Q: The target is the phage XkdN-like protein from Eubacteriales Family XIII. Incertae Sedis.

Target sequence: MNDIRAYFKENKKQKEHQFYAPTSSLCDENGEPLKWEFRRLTSREVEDIRENNTVEVQIPGKPGMFRNRVNVAGVNRDMICASVVNPNLLNAELQDSYGVKTPGDLLQEMVDSPGEYDELAAFVTKLNDYDIEKEIEVAKN

Starting minibinder sequence: SVEEAIRAFVRKFVRRKMRKNRRRARRDGGSPLISPEEAKDLAERARNMFFIQNGVRNPEDAKKKEKLFKRFAKKAVKEANKEQ

A model of the two together, with the target as the first chain:
């Protein structure tokens, strides 16, 4: 019987964190690439990230008319930074060791291979069941 | 300045919330005004987004910026609600 109490917050399952090694340039004492710990984002968090990376641009040839344009690189960066639980990208000593001041810059320094970075972005988008192509189409509205 | 950047972030979140509230009010009726609870929520969301993009150096810095987000959100919401 589907009692409405079954839908209450205390009965909602919590999703486990995922582990993934984004770069072979950072290894443990056994030479194995260090796994980072990732959490899933809520729909509200993803919405905030998307909206913060969306700007209005004038439609070429149609003065006074605008469309939304999604900064995909910004969405990927912000989603990765928000999903990473360990290492703590906000840690000041870690940032200082790479000579940077922001989580996004730290991420790009730690995962500085373009291929590794792209695969990490794909992992995070899949972890969150996020379809960037669909979100670009929605933003055009 | 850092304060100007925080104020800009807060105003962006308030404008988005006001647009969403106006659409809801047009569709369903009711008030488009941002409630005190909504203002607290968007201050926290703006702060989190700001930290994701700009970082924070230590817990004391985080507390100072959190207070700024709360203060600027209250002011921006009051101004936005007044203009309705």
């Amino acid at each position: 019987m589907n009692d409405i109490r079954a839908y209450f917050k205390e009965n909602k399952k919590q999703k486990e964190h995922q582990f993934y090694a984004p770069t072979s340039s950072l290894c443990d004492e056994n030479g194995e690439p260090l796994k980072w710990e990732f959490r899933r984002l809520t729909s509200r968090e993803v919405e905030d990230i998307r909206e913060n990376n969306t700007v209005e641009v004038q439609i070429p040839g149609k003065p006074g008319m605008f469309r939304n344009r999604v900064n995909v690189a910004g969405v990927n960066r912000d989603m990765i930074c928000a999903s990473v639980v360990n290492p703590n990208l906000l840690n000041a000593e870690l940032q200082d060791s790479y000579g940077v001041k922001t989580p996004g810059d730290l991420l790009q320094e730690m995962v500085d291979s373009p291929g590794e970075y792209d695969e990490l972005a794909a992992f995070v988008t899949k972890l969150n069941d996020y379809d960037i192509e669909k979100e670009i189409e929605v933003a055009k509205n | 300045s850092v304060e100007e950047a925080i104020r800009a972030f807060v105003r962006k979140f308030v404008r988005r919330k006001m647009r969403k509230n106006r659409r809801r009010a047009r569709r369903d009726g009711g008030s488009p005004l941002i409630s005190p609870e909504e203002a607290k929520d968007l201050a926290e969301r703006a702060r989190n987004m700001f930290f994701i993009q700009n970082g924070v150096r230590n817990p004391e810095d985080a507390k100072k910026k959190e207070k700024l987000f709360k203060r600027f959100a209250k002011k921006a919401v009051k101004e936005a609600n007044k203009e309705q």

A: Every structure and outcome here is computed, and none rests on a binding measurement.

Q: What does K12T do in the binder's first helix?

A: Predicted affinity is essentially unchanged. The binder's Lys12 hydrogen-bonds to the target's Asn52, while the shorter threonine makes no steady contact, which suggests that this bond contributes little. The starting design remains the current lead.

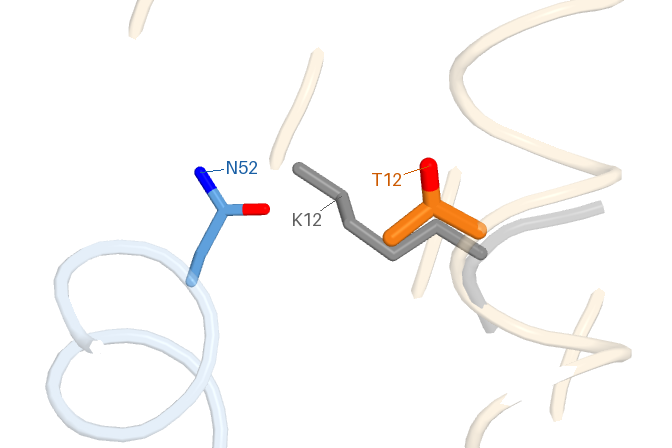
K12T near the target's Asn52, with the old side chain in gray, the new one in orange and target residues in blue. The close-ups each come from a single predicted structure, whose polar contacts are dashed; the discussion ignores those that don't recur across predictions.

Q: And K12W, at the same position?

A: Predicted affinity increases greatly. In place of lysine's hydrogen bond, Trp12 rests against the target's Glu51 and Asn52, and the binder's Arg16 gains a salt bridge to the target's Asp48. The broad ring probably covers helix surface that lysine and threonine cannot. This variant becomes the current lead.

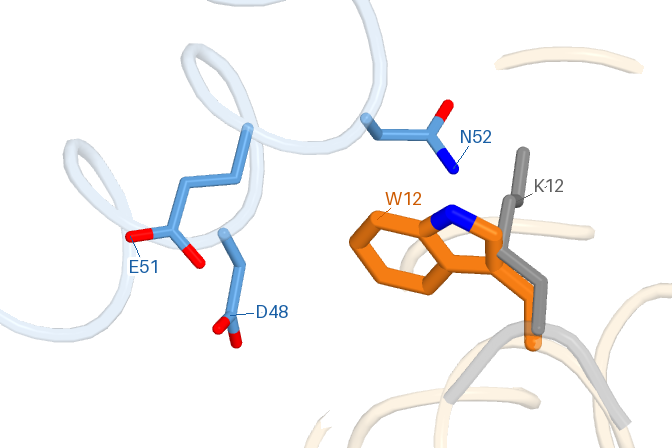
K12W with the target's Asp48, Glu51 and Asn52.

Q: What about R16A/V56Y, in the first helix and the loop after the second?

A: The pair is predicted to bind much worse and is dropped. The binder's Arg16 lies against the target's Asp48 and Glu51 and forms salt bridges with both, all of which alanine gives up. Tyr56 leans on the target's Leu90, which valine only grazes. Losing a positive charge beside an acidic patch is a plausible cause, but the substitutions are not tested separately.

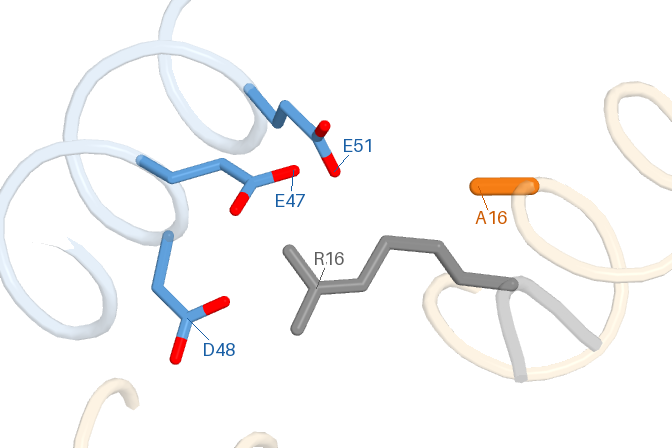
R16A with the target's Glu47, Asp48 and Glu51.

Q: How does F13Q, in the first helix, fare?

A: Predicted affinity decreases sharply, and the substitution is not kept. The binder's Phe13 sits against the target's Asp48, whereas the glutamine variant cannot be placed reliably on the target. The aromatic ring may supply a firm surface, or support the binder's own fold, in a way that a flexible polar side chain cannot.

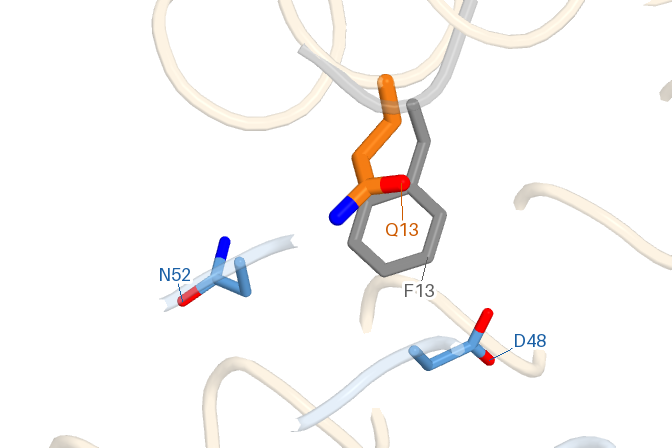
F13Q laid onto the earlier design's pose, with the target's Asp48 and Asn52.

Q: What happens with R45Q/R57K, in the second helix and the following loop?

A: This variant is predicted to bind far worse, so the current lead stands. The binder's Arg45 forms a salt bridge with the target's Asp48 and lies against the target's Arg44 despite their like charges. The binder's Arg57 only brushes the target's Ala92 and Asp96. The variant has no dependable binding position, and neither substitution can be singled out.

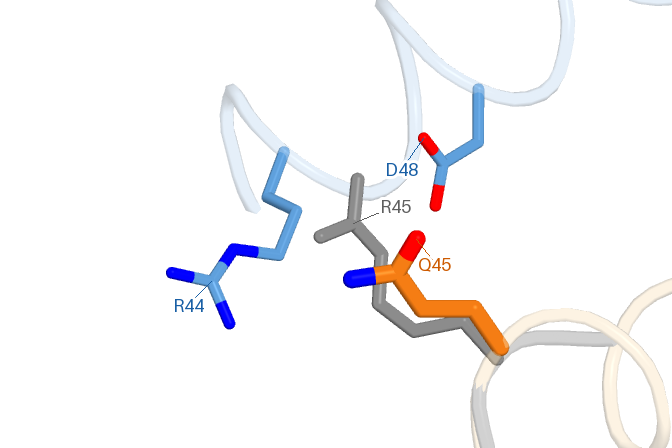
R45Q laid onto the earlier design's pose, with the target's Arg44 and Asp48.

Q: And R45Y/R57W at those positions?

A: Again, predicted affinity decreases by a large margin. Aromatic rings replace both binder arginines, removing their charges, including the one paired with the target's Asp48. With the variant's placement uncertain, there are no new contacts to interpret. It is set aside.

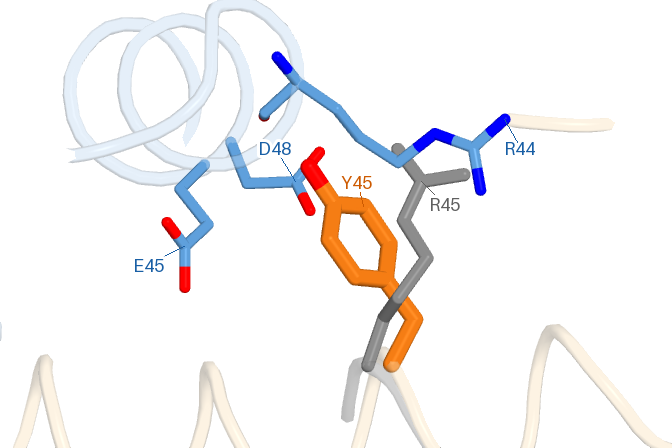
R45Y laid onto the earlier design's pose, with the target's Arg44, Glu45 and Asp48.

Q: What does R57W do alone?

A: It too is predicted to bind much worse and is discarded. The complex has no well-defined arrangement, so this substitution could account for the previous result without R45Y. Arg57's faint contacts with the target's Ala92 and Asp96 do not explain so large an effect.

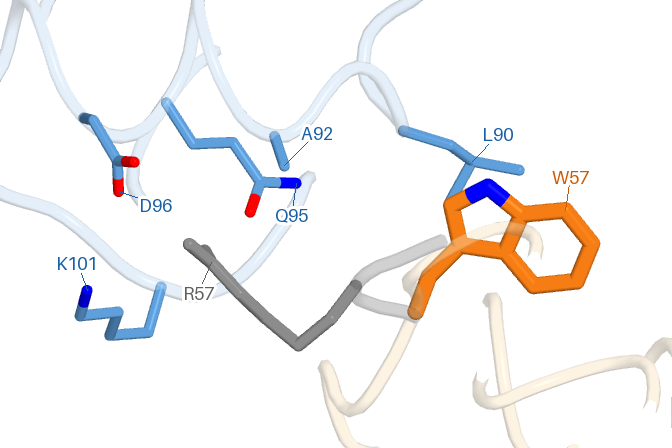
R57W laid onto the earlier design's pose, with the target's Leu90, Ala92, Gln95, Asp96 and Lys101.

Q: What about N58S/E83A, in that loop and the third helix?

A: Predicted affinity increases, and the variant becomes the current lead. Neither binder position touches the target steadily before or after, so contacts offer no explanation. An effect on loop shape or overall charge is possible, but neither substitution can take individual credit.

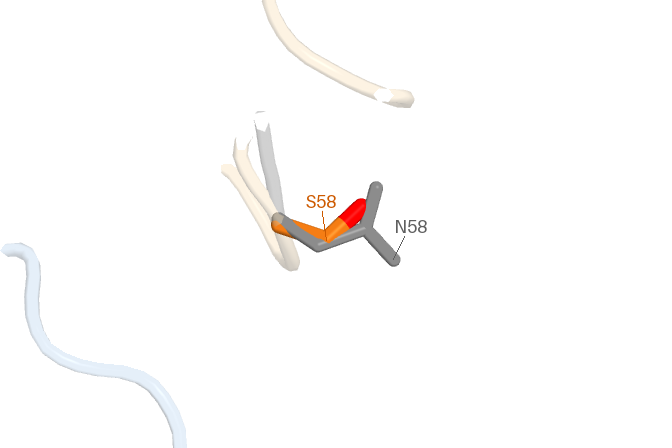
N58S, with no target residue close enough to be drawn.

Q: How does I52V, in the second helix, fare?

A: The variant is predicted to bind far worse and is not adopted. The binder's Ile52 nestles against the target's Asp78 and Ala82, and with valine the binding position becomes uncertain. Valine is one carbon smaller and may fit less well among the neighboring side chains as they stand.

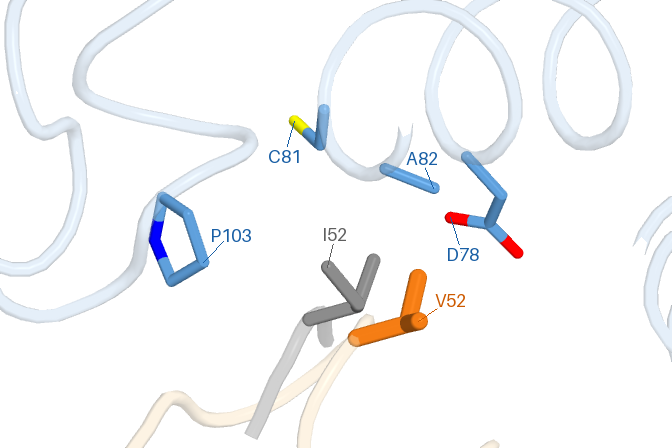
I52V with the target's Asp78, Cys81, Ala82 and Pro103.

Q: And D41L, earlier in that helix?

A: Predicted affinity decreases steeply, leaving the current lead in place. The binder's Asp41 forms a salt bridge with the target's Arg44, while leucine has no steady contact. The binder's Arg16 gains packing against the target's Glu51, but this does not compensate. An acidic residue appears to suit this positively charged neighborhood better than a hydrophobic one.

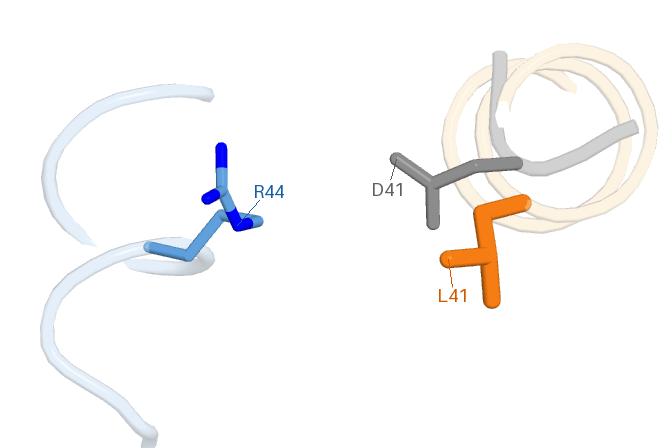
D41L with the target's Arg44.

Q: What happens with M49L/I52V, both in the second helix?

A: Together they are predicted to bind better, giving a new current lead. Leu49 keeps methionine's contacts with the target's Asp48 and Asn52 but loses the one with Ile49. Val52 adds the target's Cys81 to its neighbors Asp78 and Ala82. Elsewhere, the binder's Arg16 settles against the target's Glu51, its Arg45 gains a salt bridge to Glu47, and its Val56 forms a backbone-to-backbone hydrogen bond with Leu90.

Since I52V alone is strongly unfavorable, Leu49 changes how valine is received, perhaps by letting the helix seat differently. M49L is not tested alone.

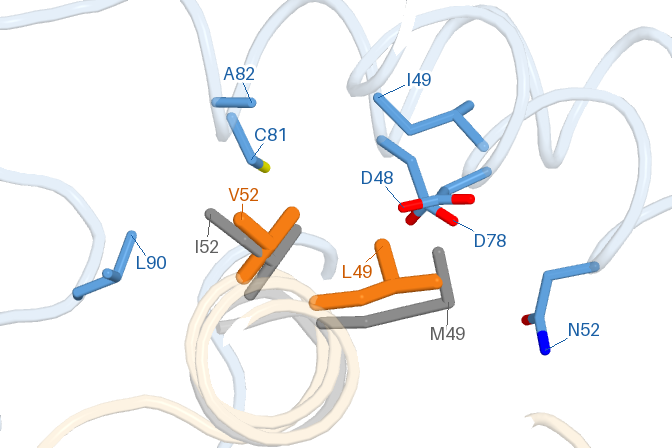
M49L/I52V with the target's Asp48, Ile49, Asn52, Asp78, Cys81, Ala82 and Leu90.

Q: What does R45N do?

A: Predicted affinity stays about level, and the current lead keeps Arg45. Asparagine gives up the salt bridges to the target's Glu47 and Asp48, but stays against the target's Arg44 and hydrogen-bonds to it. That bond and relief from like-charge repulsion may offset the loss. The binder's Asp41 also loses its salt bridge to Arg44, so that bridge alone may not explain the D41L result.

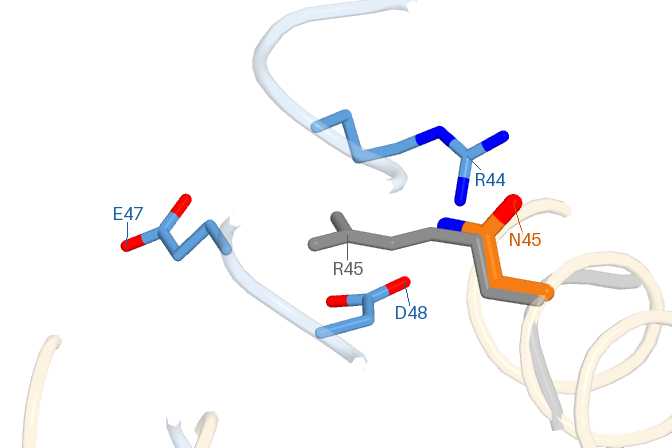
R45N with the target's Arg44, Glu47 and Asp48.

Q: What about W12K, restoring the original residue?

A: It is predicted to bind worse, so Trp12 stays. Lysine only grazes the target's Asn52, where tryptophan covers both Glu51 and Asn52. Salt bridges from the binder's Arg16 to Asp48 and its Arg45 to Glu47 disappear, although its Leu49 gains contact with the target's Ile49. This supports the idea that the ring helps steady the surrounding interface.

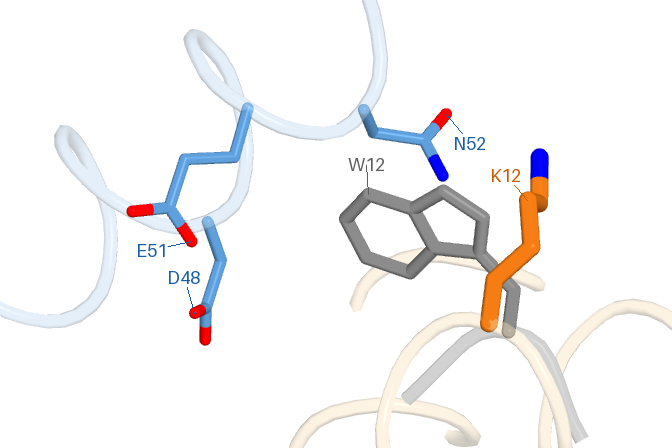
W12K with the target's Asp48, Glu51 and Asn52.

Q: And L49T/V52I?

A: Predicted affinity decreases greatly, and the pair is rejected. The binder's Leu49 contacts the target's Asp48 and Asn52, and its Val52 contacts Asp78, Cys81 and Ala82, but the variant finds no reliable placement. Smaller, more polar threonine may fill the space poorly. Isoleucine is accommodated beside Met49 in earlier designs, though its share in this result is unresolved.

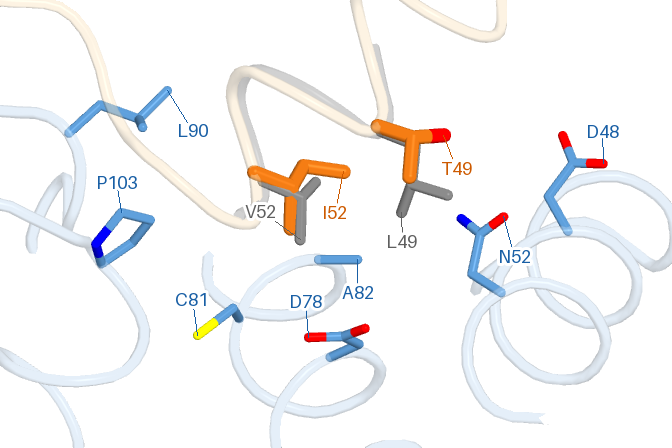
L49T/V52I with the target's Asp48, Asn52, Asp78, Cys81, Ala82, Leu90 and Pro103.

Q: How does R45W fare?

A: It is predicted to bind much worse and is not carried forward. Arginine's salt bridges to the target's Glu47 and Asp48 give way to an uncertain binding arrangement. Because neutral asparagine is tolerated, lost charge is unlikely to be the whole reason. A bulky, rigid ring probably fits poorly among these charged residues.

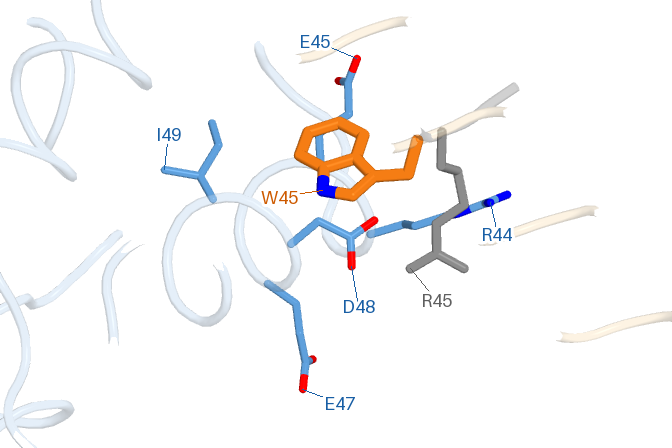
R45W with the target's Arg44, Glu45, Glu47, Asp48 and Ile49.

Q: What happens with R16Y/N54T, in the first and second helices?

A: A large decrease in predicted affinity leaves the current lead unchanged. Tyr16 merely skims the target's Asp48, losing arginine's salt bridges to Asp48 and Glu51. Thr54 rests on the target's Leu90, whereas asparagine lightly touches Lys101 and Pro103. The binder also loses the salt bridges from its Lys20 to Glu51 and its Arg45 to Glu47, along with its Leu49 contact with Asp48. Both variants lacking Arg16 fare poorly, suggesting that it matters, though each carries another substitution.

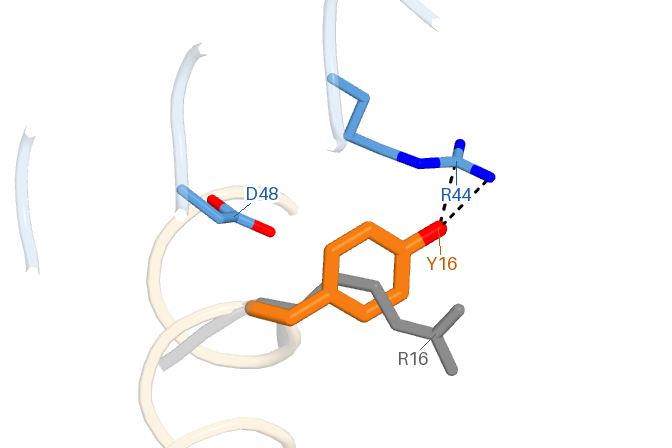
R16Y with the target's Arg44 and Asp48, the old binder laid onto the new pose.

Q: Which design is best overall?

A: The one carrying K12W/M49L/I52V/N58S/E83A. It is predicted to bind far better than the start, with a confidently modelled interface.

Final sequence: SVEEAIRAFVRWFVRRKMRKNRRRARRDGGSPLISPEEAKDLAERARNLFFVQNGVRSPEDAKKKEKLFKRFAKKAVKEANKAQ

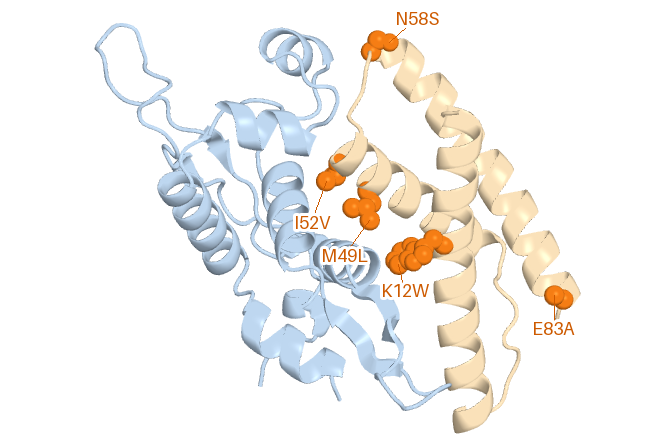
The whole final complex, with the target in pale blue, the binder in pale orange and side chains that differ from the start as orange spheres.

Q: What does this target want from a binder?

A: The predictions favor aromatic Trp12 and Phe13 against the target helix bearing Asp48, Glu51 and Asn52, with positively charged Arg16 and Lys20 meeting its acidic residues. Near the target's Arg44, they favor acidic Asp41 and either arginine or asparagine at binder position 45.

The binder's hydrophobic Leu49 and Val52 are best treated as a pair, spanning the target's Asp48 and Asn52 and its Asp78, Cys81 and Ala82. The binder's polar Gln53, never varied, hydrogen-bonds to the target's Asn52 and Asp78, while its Val56 and Arg57 meet Leu90 and Ala92. Ser58 and Ala83 are favored together without steady target contact.

In the binder, the predictions argue against tryptophan at 45 or 57, glutamine at 13, leucine at 41, valine at 52 beside Met49, the Thr49 and Ile52 pairing and, less certainly, giving up Arg16.